# Designing a minibinder for Tim44

The surface this binder covers has an exposed strand along one side and a patch of hydrophobic side chains, partly from a helix, next to it. It belongs to the import inner membrane translocase subunit Tim44 of a Nitrospirota bacterium, and the sequence here may be a single domain.

Target: MDIFFRIQAAWMNRDLSSLTPLLSDEMKTIFQADIDTHKREKKINRIENIAVRTVEITEAWQESGQDLITARFYANLLDYTVDDSTGEVITGSKTEPVKFEEYWTFTRPVGNNLWKLSAITQG

Starting binder, 78 residues: LDEREALYGIFAENLKYKGELEIIFLDGSRFFVEYEDNILIIYEIDEDGEEYKAAEEEVPPPNLKETLEEIFKELLSR

The predicted pose of the binder on its target:
């Protein structure tokens, strides 16, 4: 299951309901707080034309009964924010791609368990 | 190295969509992967930036994730 693209789609829809099994409890709390802020400010962030160029595995370890992997995603994409009510672009560009670099940490209980996204850090 | 099932799904979907991807593993080993017309080609990139074909297979899209896992499990165990 491609968790990366599903998270981006849910972010744009400001609705985590389809992602609940794919996120750690901590990550759910963080995403929900950010979504609530966007709803209060009447903004929608749109992320389009995602072209992943490189995935680098930067760390893999175990701690406290968990397996953990961190991967760096390097991509090009369109990233812009619109007013919820008017659809007008507030920031960013619909036409000029930007570089995207994030470090995603996935975790699971040690054993044959499903991976969940537990952290995102900016590059 | 631990199993990295979450990442192989991302690799497969991106290859189906874009047809190419660079992958760098924890030990620093670096690969460039191409997928076009059901042909999967994996190049290993050495320290000098030279590419060597490490695998080439015909792989239908539904099998891509599992095939990537199998190939890289073998390439990384060398």
């Amino acid at each position: 299951m491609d968790i990366f693209f599903r998270i981006q789609a849910a972010w744009m829809n400001r609705d985590l309901s389809s992602l609940t099994p794919l996120l750690s409890d901590e990550m759910k709390t963080i995403f929900q707080a950010d979504i609530d802020t966007h709803k209060r400010e009447k903004k929608i962030n749109r992320i389009e034309n995602i072209a992943v160029r490189t995935v680098e595995i930067t760390e893999a370890w175990q701690e406290s009964g968990q397996d953990l992997i961190t991967a760096r995603f390097y991509a090009n994409l369109l990233d812009y924010t619109v007013d919820d009510s008017t659809g007008e672009v507030i920031t960013g560009s619909k036409t000029e791609p930007v570089k995207f670099e994030e470090y995603w940490t996935f975790t699971r209980p040690v054993g044959n368990n499903l991976w969940k996204l537990s952290a995102i850090t900016q590059g | 190295l631990d199993e990295r099932e979450a990442l192989y799904g991302i690799f497969a979907e991106n290859l189906k969509y874009k047809g190419e991807l660079e992958i760098i593993f924890l030990d620093g080993s670096r690969f460039f992967v191409e997928y076009e017309d059901n042909i999967l080609i994996i190049y290993e990139i050495d320290e000098d930036g030279e590419e060597y074909k490490a695998a080439e297979e015909e792989v239908p899209p539904p099998n891509l994730k599992e095939t990537l896992e199998e190939i890289f499990k073998e390439l990384l165990s060398r």

The binder's strand 1 pairs with the target backbone at R53, V55 and I57, while its helix 1 lies across target F4, V52, F73 and W115. Each variant carries several binder swaps and is compared with the parent, the best design so far. All structures and binding changes are computational predictions, not measurements.

## The helix and the strand edge

What happens with G9A, F11L, F25L and K65Y?

Result: Predicted binding is greatly reduced. In the parent, binder F11 rests on target V55 and binder F25 on target I57, while G9 and K65 contribute little. Leucine may reach less well than either ring, but the variant has no reliable docked structure to check.

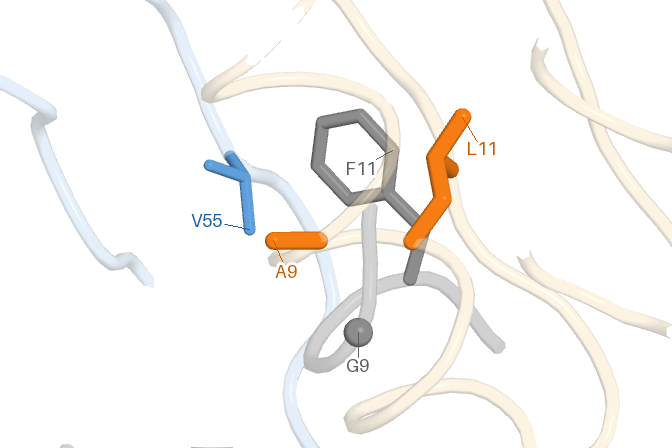
Binder swaps G9A and F11L with target V55, showing old side chains in gray, new ones in orange and target residues in blue. Here and below, any dashes link polar atoms that lie close in one sampled model; a bond that most other predictions lack is treated as absent in the text.

How do E22A, L26F and K65F fare?

Result: They are expected to hurt badly, and the binder's placement becomes uncertain. The parent's E22 pairs with the target strand through its backbone and also hydrogen-bonds to target T54, which an alanine side chain cannot do. Phenylalanine adds bulk where binder L26 met target I57, T58 and E59.

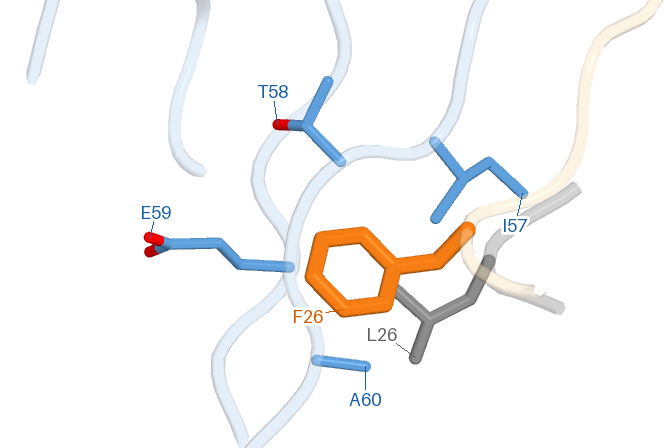
L26F, laid onto the parent's pose, beside target I57, T58, E59 and A60.

## Helix 1 and the hydrophobic patch

What do L7F, K18N and K53P do?

Result: Predicted binding is essentially unchanged, so the parent stays. Binder F7 keeps leucine's contacts with target I57 and A71 and extends to I69, F73 and F106. Binder N18 adds a hydrogen bond to the backbone of target I50, and P53 is off the interface. The patch seems to accept a phenyl ring, though the extra contacts bring no net gain.

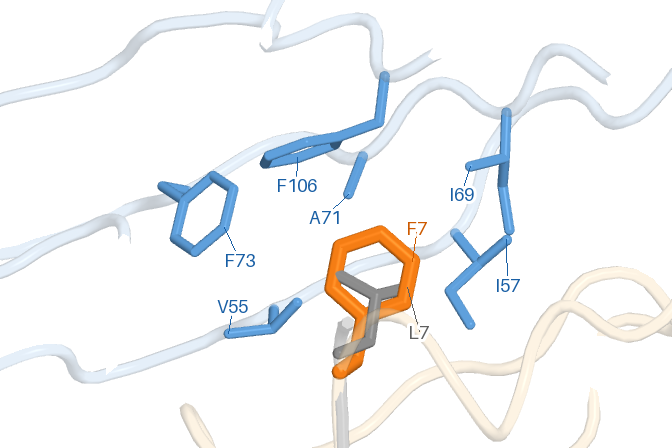
L7F among target V55, I57, I69, A71, F73 and F106.

And D2E, I10V and L26A?

Result: Expected affinity falls sharply, with no dependable binding arrangement. The parent's I10 sits against target F4 and F73, and its L26 against target I57. Shortening both plausibly costs hydrophobic contact. Binder position 2 remains acidic, as it was beside the like-charged target D67.

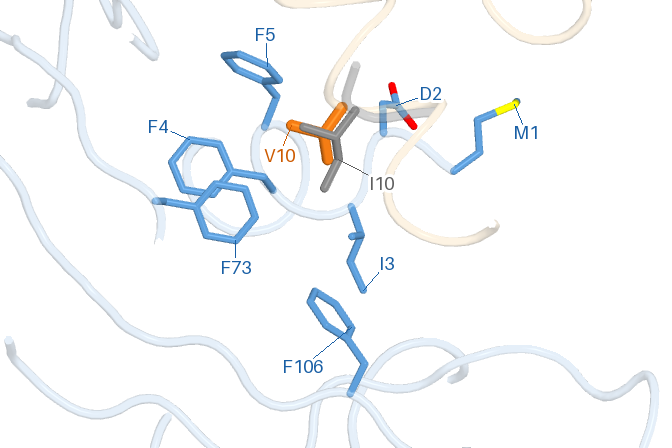
I10V near target D2, F4, F5, F73 and F106.

What about L7A, Y17L and L21N?

Result: This set is predicted to be very harmful, and the complex is poorly defined. Alanine removes most of the binder side chain that met target I57 and A71. Asparagine puts a polar group where binder L21 covered target V52 and T54. Either could matter, whereas binder Y17 only grazed target I50.

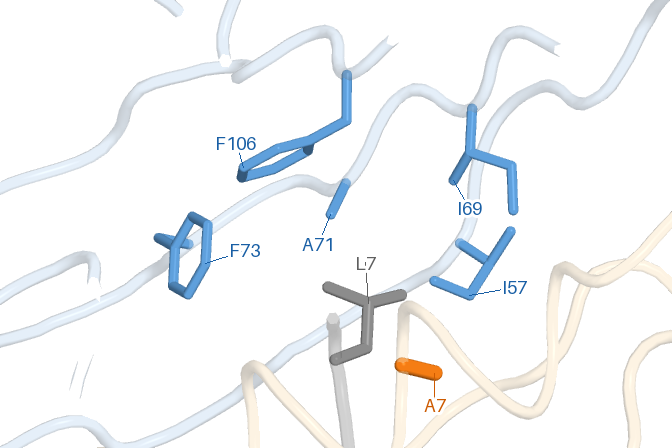
L7A with target I57, I69, A71, F73 and F106.

How does the binder respond to L7W, F11Y and L21Q?

Result: Predicted binding drops steeply, and no clear docking emerges. Tryptophan may be too large for the space by target I57 and A71. The other swaps bring polar groups to binder positions that faced target V55 and V52, and such groups are costly to bury without partners.

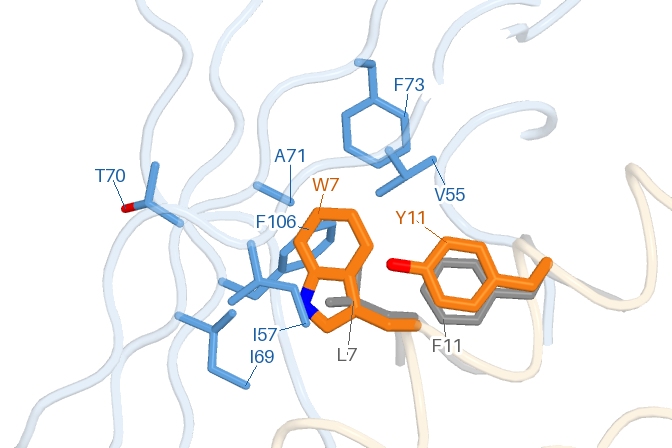
L7W and F11Y, laid onto the parent's pose, near target V55, I57, I69, A71 and F73.

What comes of D2E, R4A, I10L and F11M?

Result: Predicted binding is reduced. Binder E2 forms a salt bridge with target R108, L10 adds target V52 to its F4 and F73 contacts, and A4 just brushes target I57. However, binder M11 loses the contact phenylalanine made with target V55. That loss may outweigh the gains, though no variant isolates it.

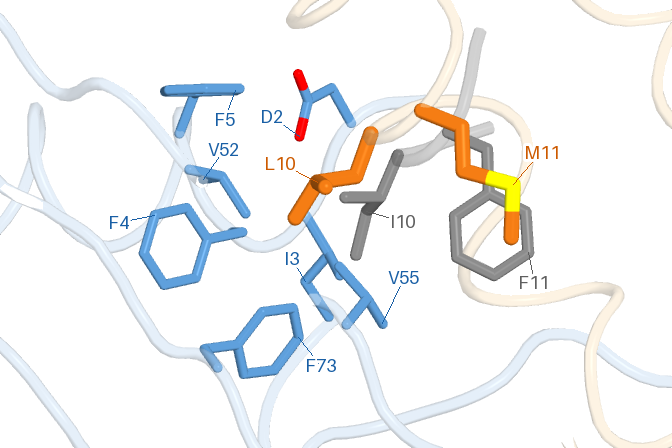
I10L and F11M with target F4, F5, V52, V55 and F73.

## The two ends of helix 1

What is the effect of E5D and A6L?

Result: The pair is expected to enhance affinity, and this variant becomes the parent. Binder A6 touched target W115, and L6 reaches target F106 as well, while D5 makes no lasting contact. Binder D2 gains a backbone hydrogen bond to target R108, and binder N14 trades its hydrogen bond to target V52 for one to target D2. Leucine filling space between aromatic rings is a plausible explanation, but the swaps arrive together.

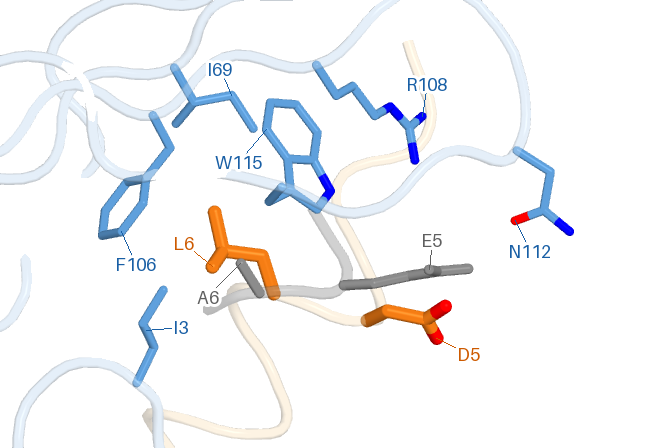
A6L and E5D near target I69, F106, R108 and W115.

With D5 and L6 in place, how do D2A, E13I and L21V perform?

Result: They are expected to hurt severely, leaving the docking unresolved. Binder E13 lay against target M1 and D2, and binder L21 spanned target V52, T54 and V55, which valine may be too short to do. Alanine could in principle keep position 2's backbone bond to target R108.

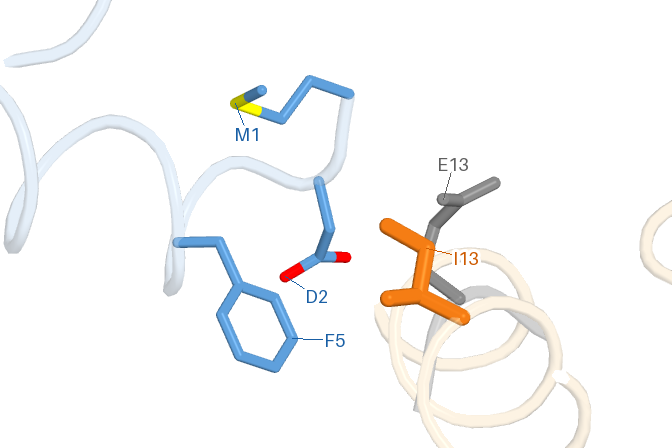
E13I beside target M1, D2 and F5.

What changes with E3Y and N14V?

Result: The combination is predicted to be harmless, but it does not replace the parent. Binder Y3 adds target I57 to the existing I69 contact. Binder V14 stays against target F5 and V52 but gives up the hydrogen bond to target D2. Gains and losses may cancel, or each may be small.

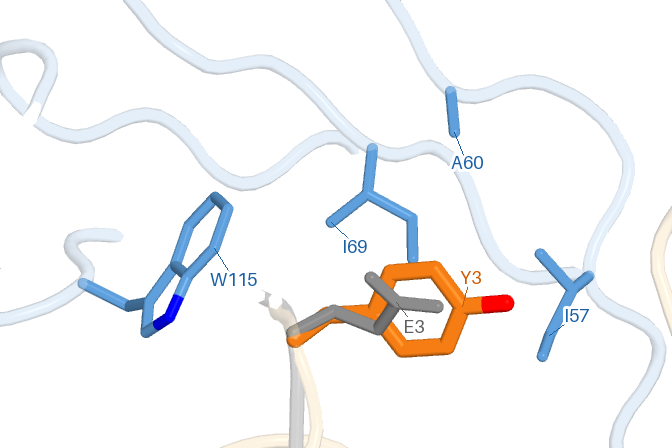
E3Y with target I57, A60, I69 and W115.

## Strand 1 and the neighboring helix

What follows from E22R and I23R?

Result: Predicted binding is much reduced, and the binder has no trustworthy position. Binder E22 hydrogen-bonded to target T54, and I23 only skimmed target V55. The arginines bring positive charge near target R53 and R72, and replacing I23 might also disturb the binder's own fold.

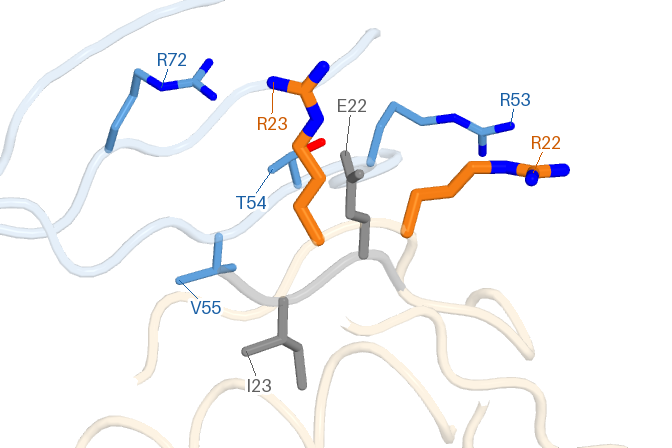
E22R and I23R, laid onto the parent's pose, near target R53, T54, V55 and R72.

How about E3S, N14L, I23V and F25P?

Result: A large loss of affinity is predicted, without a credible bound structure. Serine shortens the binder's reach toward target I69, and leucine removes N14's hydrogen bond, although valine did that too without net harm. Proline lacks a backbone NH and could distort strand 1 right beside I24, which pairs with the target.

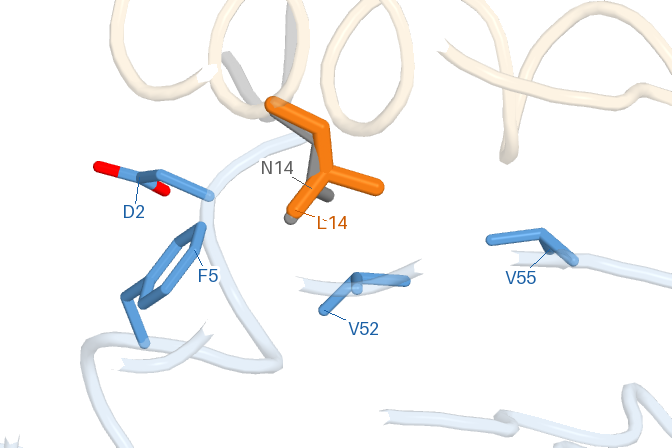
N14L with target D2, F5, V52 and V55.

What do L7M, N14V, Y17R and L26P bring?

Result: Predicted binding is improved, and all four carry forward. Binder M7 touches target I57, I69 and A71, where this parent's leucine met only I57. Binder V14 and R17 both keep contact with target F5, and P26 retains target I57 while letting go of T58 and E59. Flexible methionine may fit the patch better, but its share of the gain is unknown.

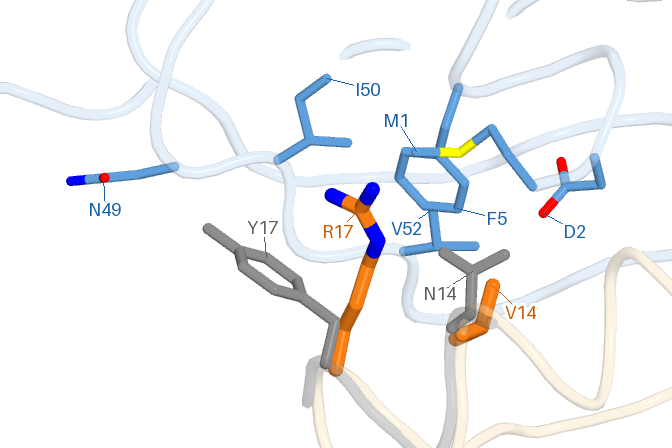
N14V and Y17R near target M1, D2, F5, I50 and V52.

From this parent, what happens with I10L and R17Y?

Result: They are expected to reduce affinity greatly. Binder L10 keeps target D2 and F73 and adds V55, but the restored Y17 leaves target F5, and binder F11 loses target I57. These modest shifts do not fully explain so large a drop, especially as earlier parents carried Y17.

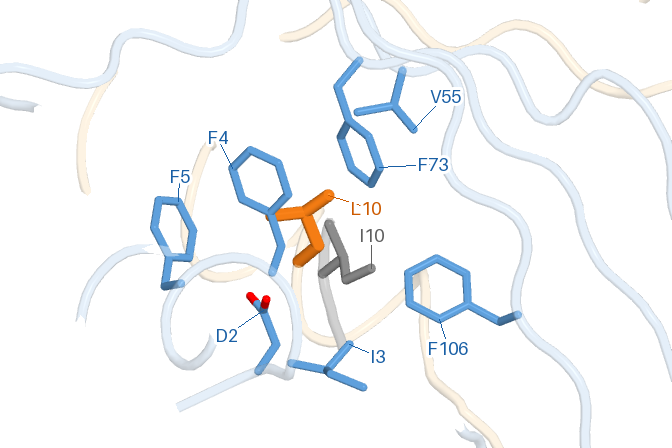
I10L among target D2, F4, F5, V55 and F73.

How do G9H, R17M, I23W and P26A turn out?

Result: The set is predicted to be highly harmful, and where the binder sits is unclear. In the parent, R17 meets target F5 and P26 meets target I57. Binder G9 and I23 hardly reach the target, so large rings there might crowd the interface or the binder itself.

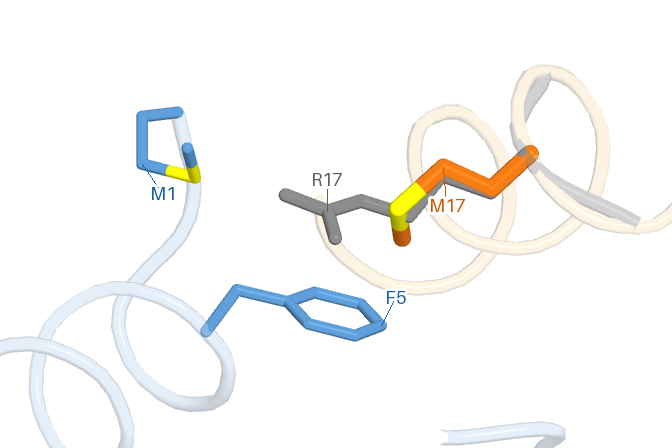
R17M, laid onto the parent's pose, beside target M1 and F5.

## The N-terminus and the strand pairing

What is the outcome of L1I and L21Q?

Result: Predicted binding suffers heavily, with no settled arrangement of the chains. Binder L1 made only glancing contact with target Q62 and D67, whereas L21 lay on target T54 and V55. That makes polar glutamine the likelier cause. Every variant replacing L21 has fared similarly, though always with other swaps.

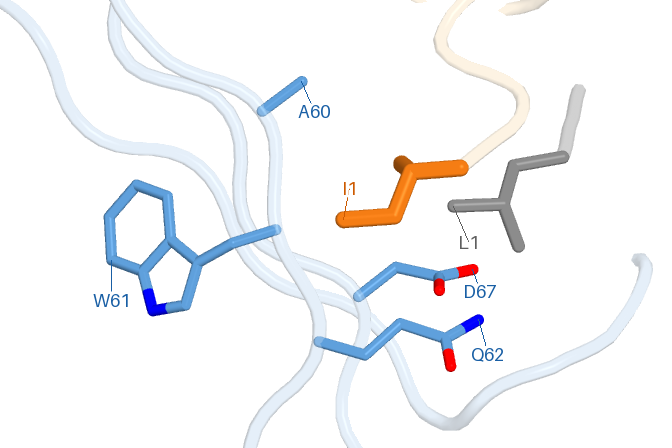
L1I near target A60, W61, Q62 and D67.

What do D2N, E3Y and G9P do together?

Result: They are expected to help, and this variant is the new parent. Binder N2 regains the backbone hydrogen bond to target R108, Y3 lies on target I57 and I69, and P9 meets target D2. Binder L1 and I10 also pick up target W115 and F4, respectively. Shedding negative charge near target D67 may contribute, but no swap earns sole credit, and E3Y was earlier part of a neutral pair.

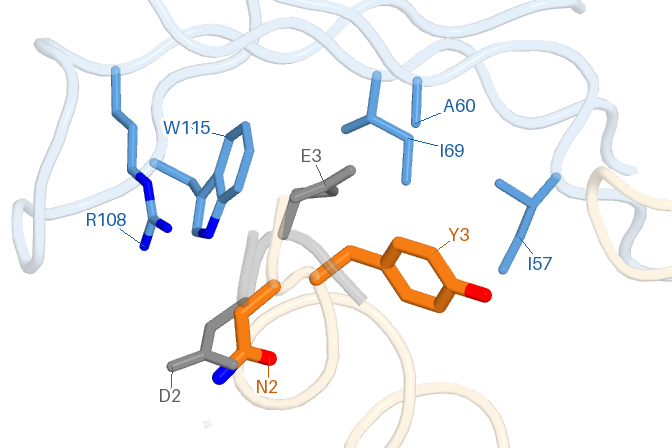
E3Y and D2N with target I57, A60, I69, R108 and W115.

What about R17L, K18M and I24H?

Result: Expected affinity is reduced, and the parent stands. Binder L17 still meets target F5, and H24 keeps the strand pairing and its contacts with target T54 and E56. Binder M18 retains target A51 but loses V52 and R53, including lysine's hydrogen bond to the V52 backbone. That may matter, as may contacts lost by binder L1, P9 and I10.

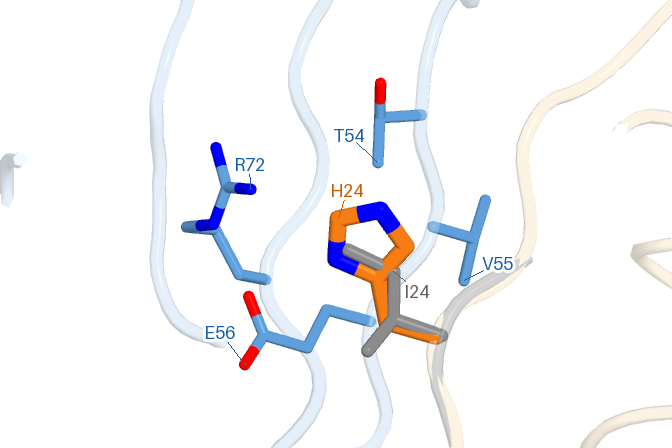
I24H beside target T54, V55, E56 and R72.

## What this surface wants

The best design carries D2N, E3Y, E5D, A6L, L7M, G9P, N14V, Y17R and L26P. Its interface is modelled with confidence, and its predicted binding is far better than the starting binder's.

Final binder: LNYRDLMYPIFAEVLKRKGELEIIFPDGSRFFVEYEDNILIIYEIDEDGEEYKAAEEEVPPPNLKETLEEIFKELLSR

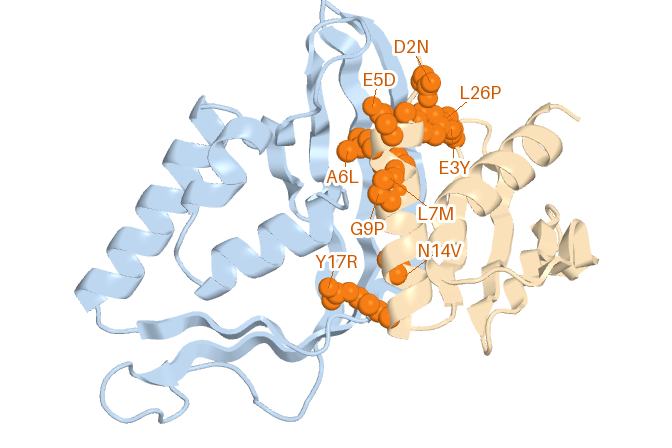
The final complex, with the target in pale blue, the binder in pale orange and side chains that differ from the start as orange spheres.

The predictions favor an intact strand pairing, with binder E22 and I24 bonded to the target backbone at R53, V55 and I57. Nearby, they favor leucine at binder position 21 and a hydrogen-bond donor such as K18 for the backbone of target V52.

Along helix 1, they favor hydrophobic side chains of suitable size: L6 against target I69, F106 and W115, M7 against target I57 and A71, I10 against target F4 and F73, and F11 against target V55. Binder V14 and R17 cover target F5. At the N-terminus, the favored design has a neutral N2, an aromatic Y3 over target I57 and I69, and an acidic D5 that forms a salt bridge with target R108.

Because swaps came in groups, the cautions are inferences. The predictions argue against replacing binder I10 or F11, putting alanine or tryptophan at position 7, placing polar or shorter residues at 21, and introducing arginine at 22 and 23 or proline within strand 1.